The starting design is a nanobody that sits against strands and neighbouring loops of Abitram from Dictyostelium discoideum.

Target: MRTLIERYYSQYYFIDTTITDPNLTEDQYVNQHTNELAVIGVAPSHPVLQQEISKIEFKENAINNEVSGVRKTGGFKLQSNTILCVITCSNGKEYFLRSCIKGKLLEINKELINNPSLLKTNHATSGFLAIVEPMIKDKFMENPGLIKFEEYHKLRNIPIQKGPVFLKDNTNDED

Starting design: EVQLVESGGGLVQPGGSLRLSCAASGFTFSKYWMYWVRQAPGKGLEWVSEISPRGGYTKYPDSVKGRFTISRDNAKNTLYLQMNSLRPEDTAVYYCAKGTDSWESDYGSYDMDVRGQGTLVTVSS

The two are predicted to dock like this:
């Protein structure tokens, strides 16, 4: 039995294809749901996950977009490299997280503003960055820097965990 | 008027070091992404380094990574490039460039504004 992500999402990663250094891993995930919407977040290899985060600041247009009801007004339009937020770490390092795909911003995860540690503790779940409506849904791989799940794990030398995952264990974390 | 004045170039032997400076004026320096680019004889501009407005993010192409260090002093409106382990292929005129402010570029800051005369770096034995 596959996880909920494996069952309902196509998994992609956004990388800078001009940088081949295996230690430069500022990668983001892009999980496209069967309803075609994409969830954007921080890949487990991202160096920010090893940092003490002081704050996360979203682009003002991204914050205001969620208030304005994006579906009716065309919403905040994104290119794949559009910066959505900056993460400032306690040592002064900064990291910039991006849309990863061309489309329209539906939602940012505003909980990250008040609780930045969610990005680290729950990066693949409640610590997501944004939800985007892709412009190109059927040729998703035409976005630059985007690679498929299997290719990413080969590139980063990360083993792929295969086999059943017990879904009931995940429901017990709701408390 | 936006002005960028590069200095610190010169002749060095392979393996040597140089520190380039860029004095900036005519804009709020601390709000902008800044870059170093270079132009080898008979070639186009090549991106060498970038730094975020607050200085907390830096990036380098593989050709210079580990040898070059970009930095900025926002109180002095000055951008720096420390170049170590220099090679003959680093020979070029080096320019600093003004990028976009913190949140306005959708393209990762490749809207580079090169205005200065540059500073010549020659690496030769």
């Amino acid at each position: 039995m596959r996880t909920l992500i494996e069952r309902y999402y196509s998994q992609y990663y956004f990388i800078d294809t001009t940088i081949t250094d295996p230690n430069l891993t500022e990668d983001q995930y892009v999980n496209q749901h069967t309803n075609e919407l994409a969830v954007i977040g921080v890949a487990p290899s991202h160096p920010v996950l090893q940092q003490e985060i002081s704050k996360i600041e979203f682009k003002e247009n991204a914050i205001n977009n969620e208030v304005s009801g994006v579906r009716k007004t065309g919403g905040f339009k994104l290119q794949s490299n559009t910066i959505l937020c900056v993460i400032t770490c306690s040592n002064g390092k900064e990291y910039f997280l991006r849309s990863c795909i061309k489309g329209k911003l539906l939602e940012i995860n505003k909980e990250l503003i008040n609780n930045p540690s969610l990005l680290k503790t729950n990066h693949a779940t409640s610590g997501f960055l944004a939800i985007v409506e892709p412009m190109i849904k059927d040729k998703f791989m035409e976005n630059p820097g985007l690679i498929k799940f299997e290719e990413y794990h080969k590139l980063r030398n990360i083993p792929i965990q295969k086999g059943p995952v017990f879904l009931k264990d995940n429901t017990n974390d709701e408390d | 008027e936006v002005q960028l004045v590069e200095s610190g170039g010169g002749l060095v032997q392979p393996g040597g070091s140089l520190r380039l400076s860029c004095a900036a004026s005519g804009f709020t320096f601390s709000k902008y992404w800044m870059y170093w680019v270079r132009q080898a004889p008979g070639k186009g501009l090549e991106w060498v380094s970038e730094i975020s407005p607050r200085g907390g993010y830096t990036k380098y192409p593989d050709s210079v990574k580990g040898r070059f260090t970009i930095s900025r002093d926002n109180a002095k409106n000055t951008l720096y490039l420390q170049m170590n382990s220099l090679r003959p292929e680093d020979t070029a005129v080096y320019y600093c460039a003004k990028g976009t402010d913190s949140w306005e570029s959708d393209y990762g800051s490749y809207d580079m504004d090169v205005r200065g005369q540059g500073t010549l770096v020659t690496v030769s034995s």

Numbering is sequential along each chain, not by an antibody scheme. The binder's W33 (CDR1), S52 and Y57 (CDR2) gather around target F96. Binder S52 and G56 hydrogen-bond to target E94, and Y57 to target E26. Binder R54 forms salt bridges with target E57 and E94, and binder K59 with target D16. From CDR3, W103 lies against a largely hydrophobic patch. All structures and binding changes here are computed from predicted interfaces, not measured.

## Variant 1

In CDR3, Y107 grazes target Q79, while T100 and Y110 make no lasting contact. What does T100S/Y107W/Y110A do?

Prediction: Modelled binding is about the same, and the starting design remains the incumbent, the best so far. The pose shifts, W107 meets target F14, N81 and R98, and contacts form elsewhere, without net benefit.

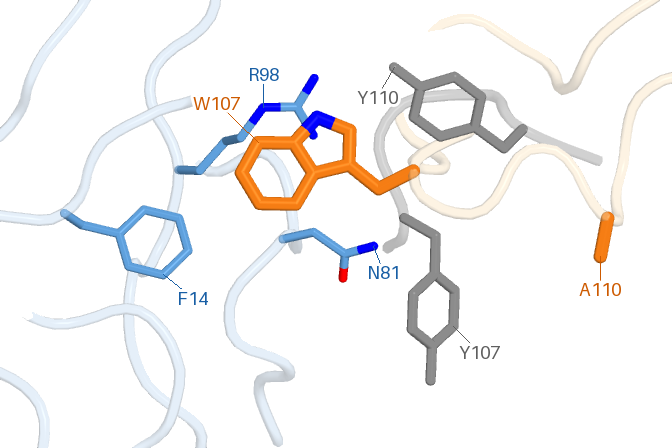
Y107W and Y110A with target F14, N81 and R98; old side chains are gray, new ones orange and target residues blue. Only one of the repeated predictions is pictured each time, with dashes for its possible hydrogen bonds; the text goes by what most predictions agree on, which may be fewer bonds.

## Variant 2

Binder W103 rests against target F58, K59, I83, C85 and V86. How does W103R fare?

Prediction: It is far less likely to bind, by the model, and is dropped. No reliable pose emerges. Arginine probably suits neither the hydrophobic patch nor the positive charge of target K59.

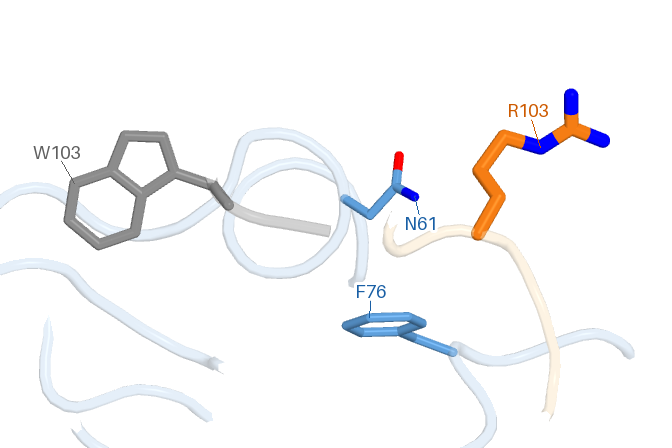
W103R with target N61 and F76.

## Variant 3

CDR3 residues T100, S102 and Y110 have no stable hold on the target. What follows from T100D/S102F/Y110A?

Prediction: This variant is predicted to bind more tightly and becomes the incumbent. F102 settles against target V86 and F96, while D100 and A110 stay unengaged. The ring plausibly extends the hydrophobic contact beside binder W103, though its effect is not isolated.

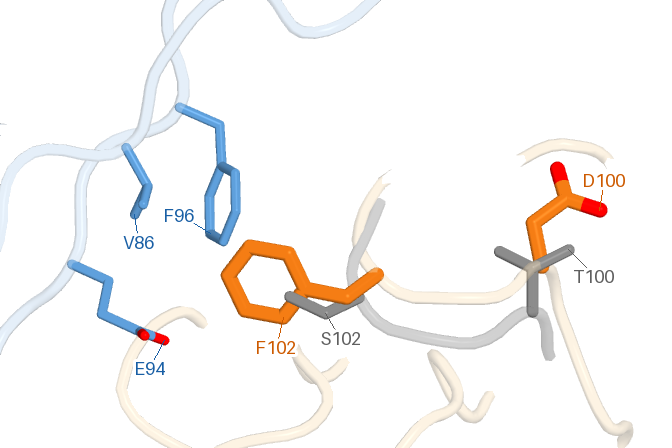
S102F and T100D with target V86, E94 and F96.

## Variant 4

Binder S52 contacts target E94 and F96. W103 covers its patch and makes a backbone hydrogen bond with target K59, which E104 brushes. What about S52N/W103I/E104Q?

Prediction: The model finds binding far less likely, so the incumbent stays. The variant cannot be placed with confidence. Isoleucine may be too small to replace tryptophan, but the other edits could also contribute.

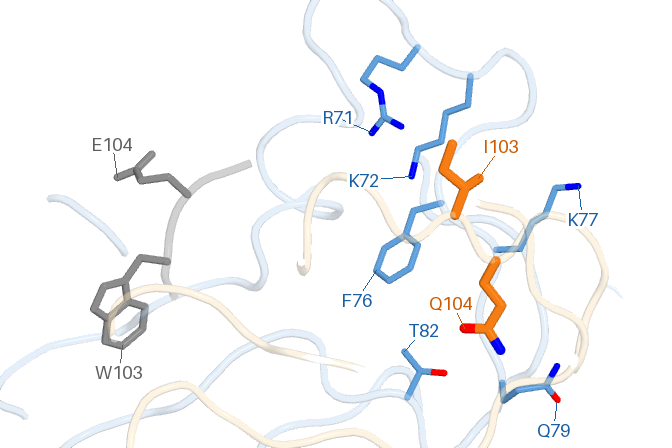
W103I and E104Q with target R71, K72, F76, K77, Q79 and T82.

## Variant 5

Neither D100 nor D106 in CDR3 touches the target consistently. Does D100S/D106T change anything?

Prediction: Predicted binding is essentially unchanged, and the edits are set aside. T106 reaches target N81. Binder E104 gains a salt bridge to target K59 as W103 loses its backbone hydrogen bond there, changes that may offset each other.

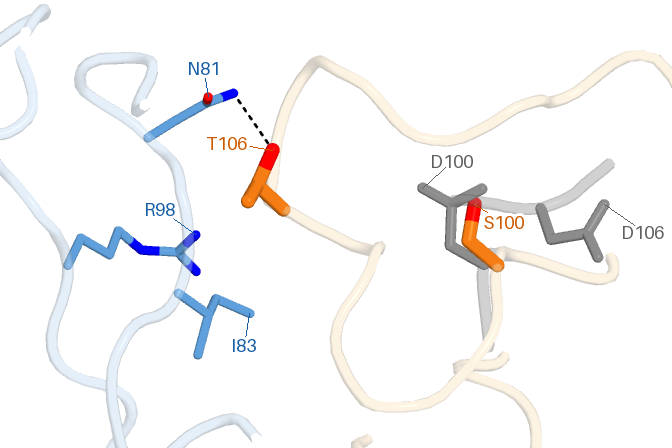
D106T and D100S with target N81, I83 and R98.

## Variant 6

D101 in CDR3 also lacks a regular target partner. What is the effect of D101S?

Prediction: It is predicted to bind slightly more weakly, so D101 stays. S101 is likewise unengaged, while binder K65 and Y107 now touch target D21 and R98, respectively. These contacts do not explain the dip.

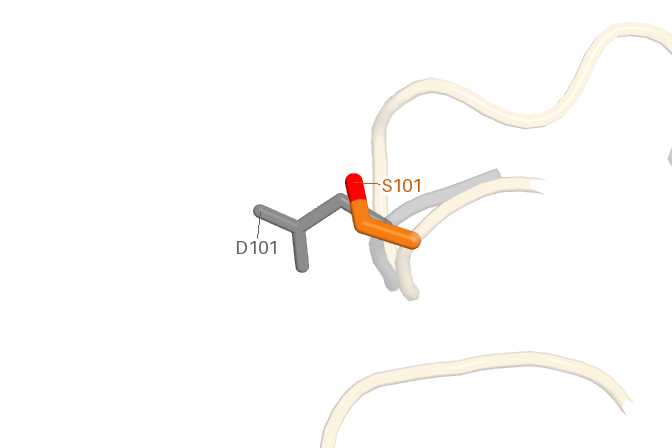
D101S, with no target residue near enough to draw.

## Variant 7

Binder S105, like D100, makes no persistent contact. How does D100S/S105Y compare with the incumbent?

Prediction: The pair is expected to bind more weakly and is not kept. Y105 leans on target I83 and R98, and D106 on target N81 and T82, but binder Y57 loses target E26 and E94. Accommodating the ring in CDR3 may disturb CDR2.

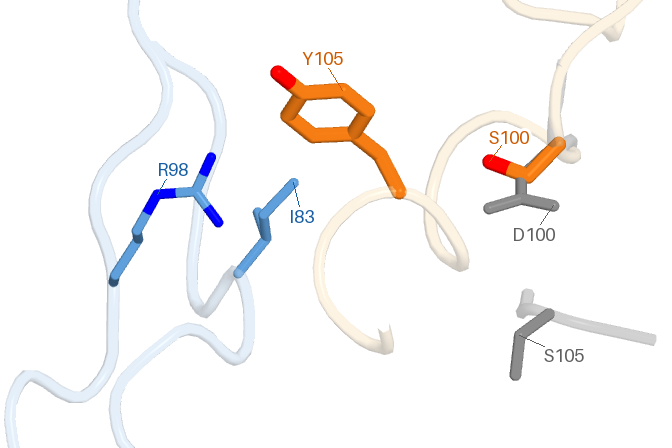
S105Y and D100S with target I83 and R98.

## Variant 8

The incumbent's D100, S105 and D106 all lack firm target contacts. What does D100S/S105Y/D106T give?

Prediction: It is predicted to bind far more weakly, leaving the incumbent in place. Y105 again meets target I83 and R98, and T106 skims target N81. Binder Y57 loses target E26, and binder K59 loses its salt bridge to target D16, again suggesting a cost to CDR2.

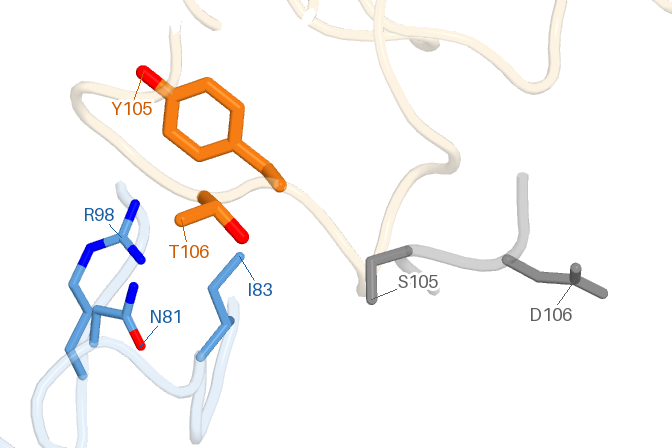
S105Y and D106T with target N81, I83 and R98.

## Variant 9

In the incumbent, Y107 is as unengaged as D100, S105 and D106. What happens with D100S/S105D/D106T/Y107W?

Prediction: The model has it binding more tightly, and all four edits enter the incumbent. D105 hydrogen-bonds to target T82; the others make no lasting contact. Because D100S/D106T alone is neutral, S105D, Y107W or their combination with that pair probably matters. A short polar side chain may fit at 105 without disturbing CDR2.

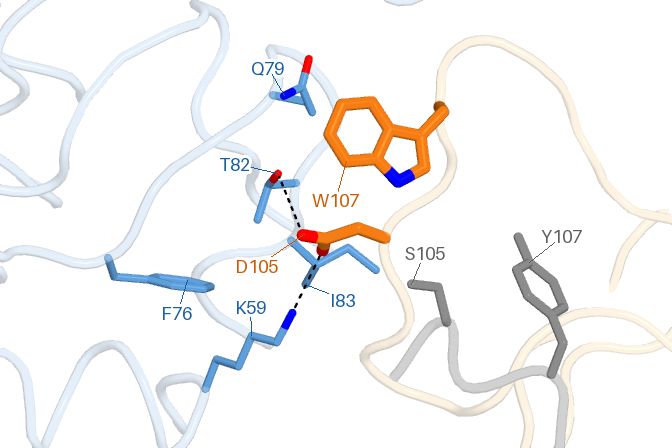
Y107W and S105D with target K59, F76, Q79, T82 and I83.

## Variant 10

Binder F102 lies against target V86 and F96, beside W103 on its patch. What is expected of F102L/W103D?

Prediction: By the model, it is far less likely to bind, and both rings are retained. In a shifted pose, L102 only grazes target K59 and F96, and D103 only target K59. Binder W107 finds new contacts, but others fall away. Losing aromatic surface and bringing charge to a hydrophobic patch are likely causes.

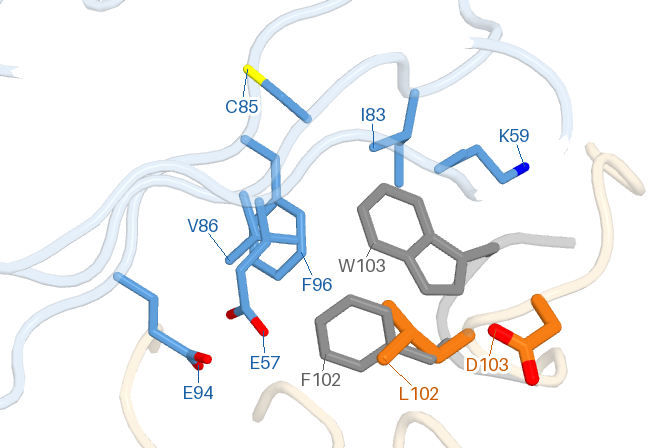
W103D and F102L with target E57, K59, I83, C85, V86, E94 and F96.

## Variant 11

T58 in CDR2 has no stable target partner, whereas binder D105 hydrogen-bonds to target T82. How does T58I/D105S fare?

Prediction: Computed binding is about level, and the incumbent stands. I58 stays unengaged, while S105 makes a backbone hydrogen bond with target R98. Binder E104 pairs with target K59, but contacts with target I19 and T20 are lost. Aspartate therefore seems dispensable at 105.

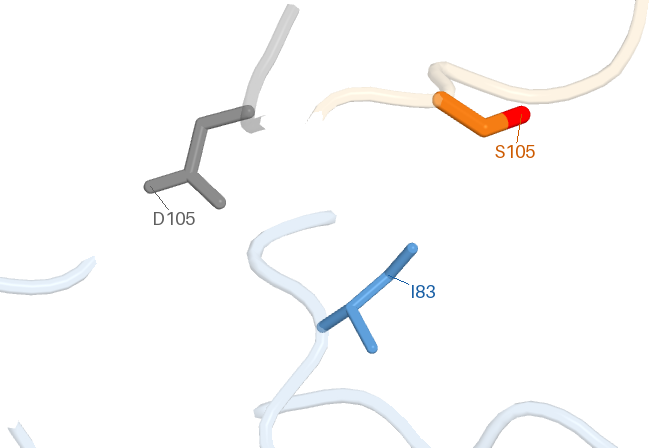
D105S with target I83.

## Variant 12

Binder K59 pairs with target D16, hydrogen-bonds to T18 and touches I19; binder W107 has no settled contact. What does K59R/W107Y do?

Prediction: It probably binds more weakly, by the model, and is not adopted. R59 keeps the polar links but loses target I19. Y107 engages target D16 and R98, and binder R54 loses close packing with target E94. The lost packing may outweigh the gains, but neither edit is isolated.

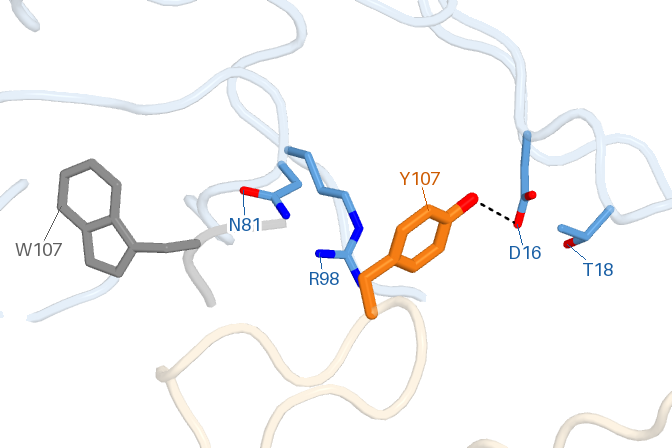
W107Y with target D16, T18, N81 and R98.

## Variant 13

The binder's framework residue D62 touches and hydrogen-bonds to target T20. What follows from D62N?

Prediction: It is predicted to bind slightly more tightly and becomes the incumbent. N62 rests against target D21, and binder E104 gains a salt bridge to target K59. That bridge also appears in neutral variants, so removing a negative charge near D21 may be the better explanation.

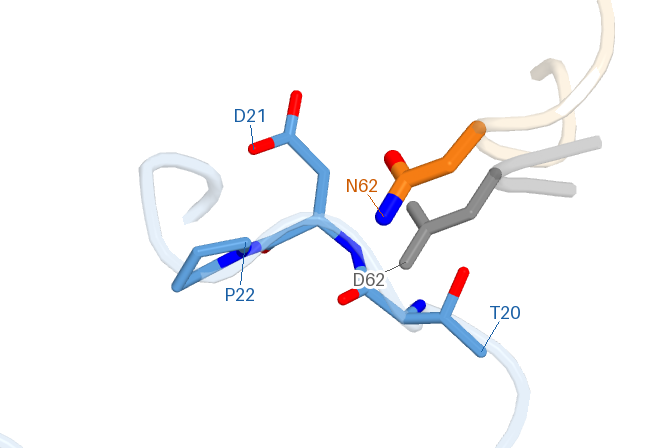
D62N with target T20, D21 and P22.

## Variant 14

Binder N62 touches target D21, S100 is unengaged, and D105 now forms a salt bridge with target R98. What about N62D/S100T/D105Y?

Prediction: This variant is expected to bind far more weakly and is discarded. D62 merely brushes target T20, Y105 trades the salt bridge for contact with target I83, and T106 reaches target N81. Binder Y57 loses target E26, as in every Y105 variant, making tyrosine a suspect, although N62D may add to the loss.

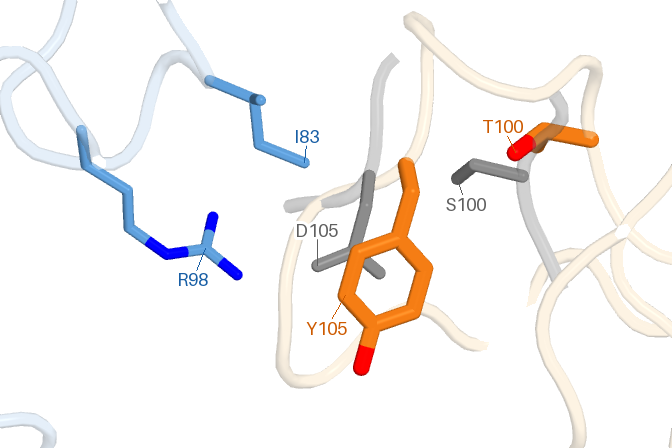
D105Y and S100T with target I83 and R98.

## What the target wants

The overall best is variant 13, which carries D62N/T100S/S102F/S105D/D106T/Y107W/Y110A. It has a confidently modelled interface and is predicted to bind far more tightly than the start.

Final design: EVQLVESGGGLVQPGGSLRLSCAASGFTFSKYWMYWVRQAPGKGLEWVSEISPRGGYTKYPNSVKGRFTISRDNAKNTLYLQMNSLRPEDTAVYYCAKGSDFWEDTWGSADMDVRGQGTLVTVSS

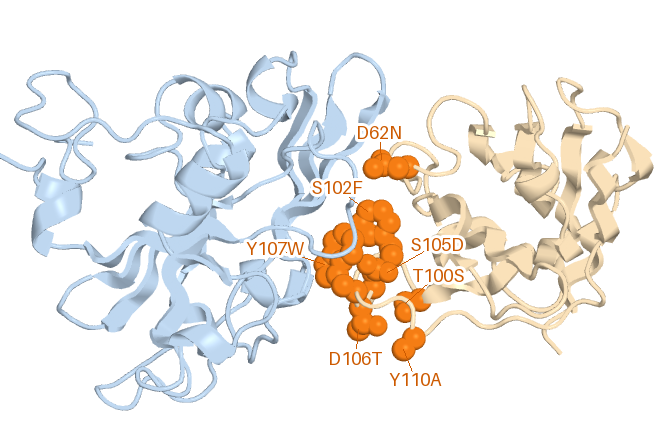
The final complex, with the target pale blue, the binder pale orange and side chains that differ from the start as orange spheres.

The predictions favor large aromatic side chains in CDR3 at 102 and 103: phenylalanine against target V86 and F96, and tryptophan across target F58, K59, I83, C85 and V86. They also favor keeping binder W33, S52 and Y57 around target F96, together with CDR2's polar links to target D16, E26, E57 and E94.

At the edges, they favor neutral asparagine at binder position 62 and a small polar residue, aspartate or serine, at 105. Binder W107 ends up against target D16 and R98, though its own contribution is unresolved.

They disfavor replacing W103 with a charged or smaller residue, and placing tyrosine at 105, where new contacts repeatedly come with the loss of established ones in CDR2.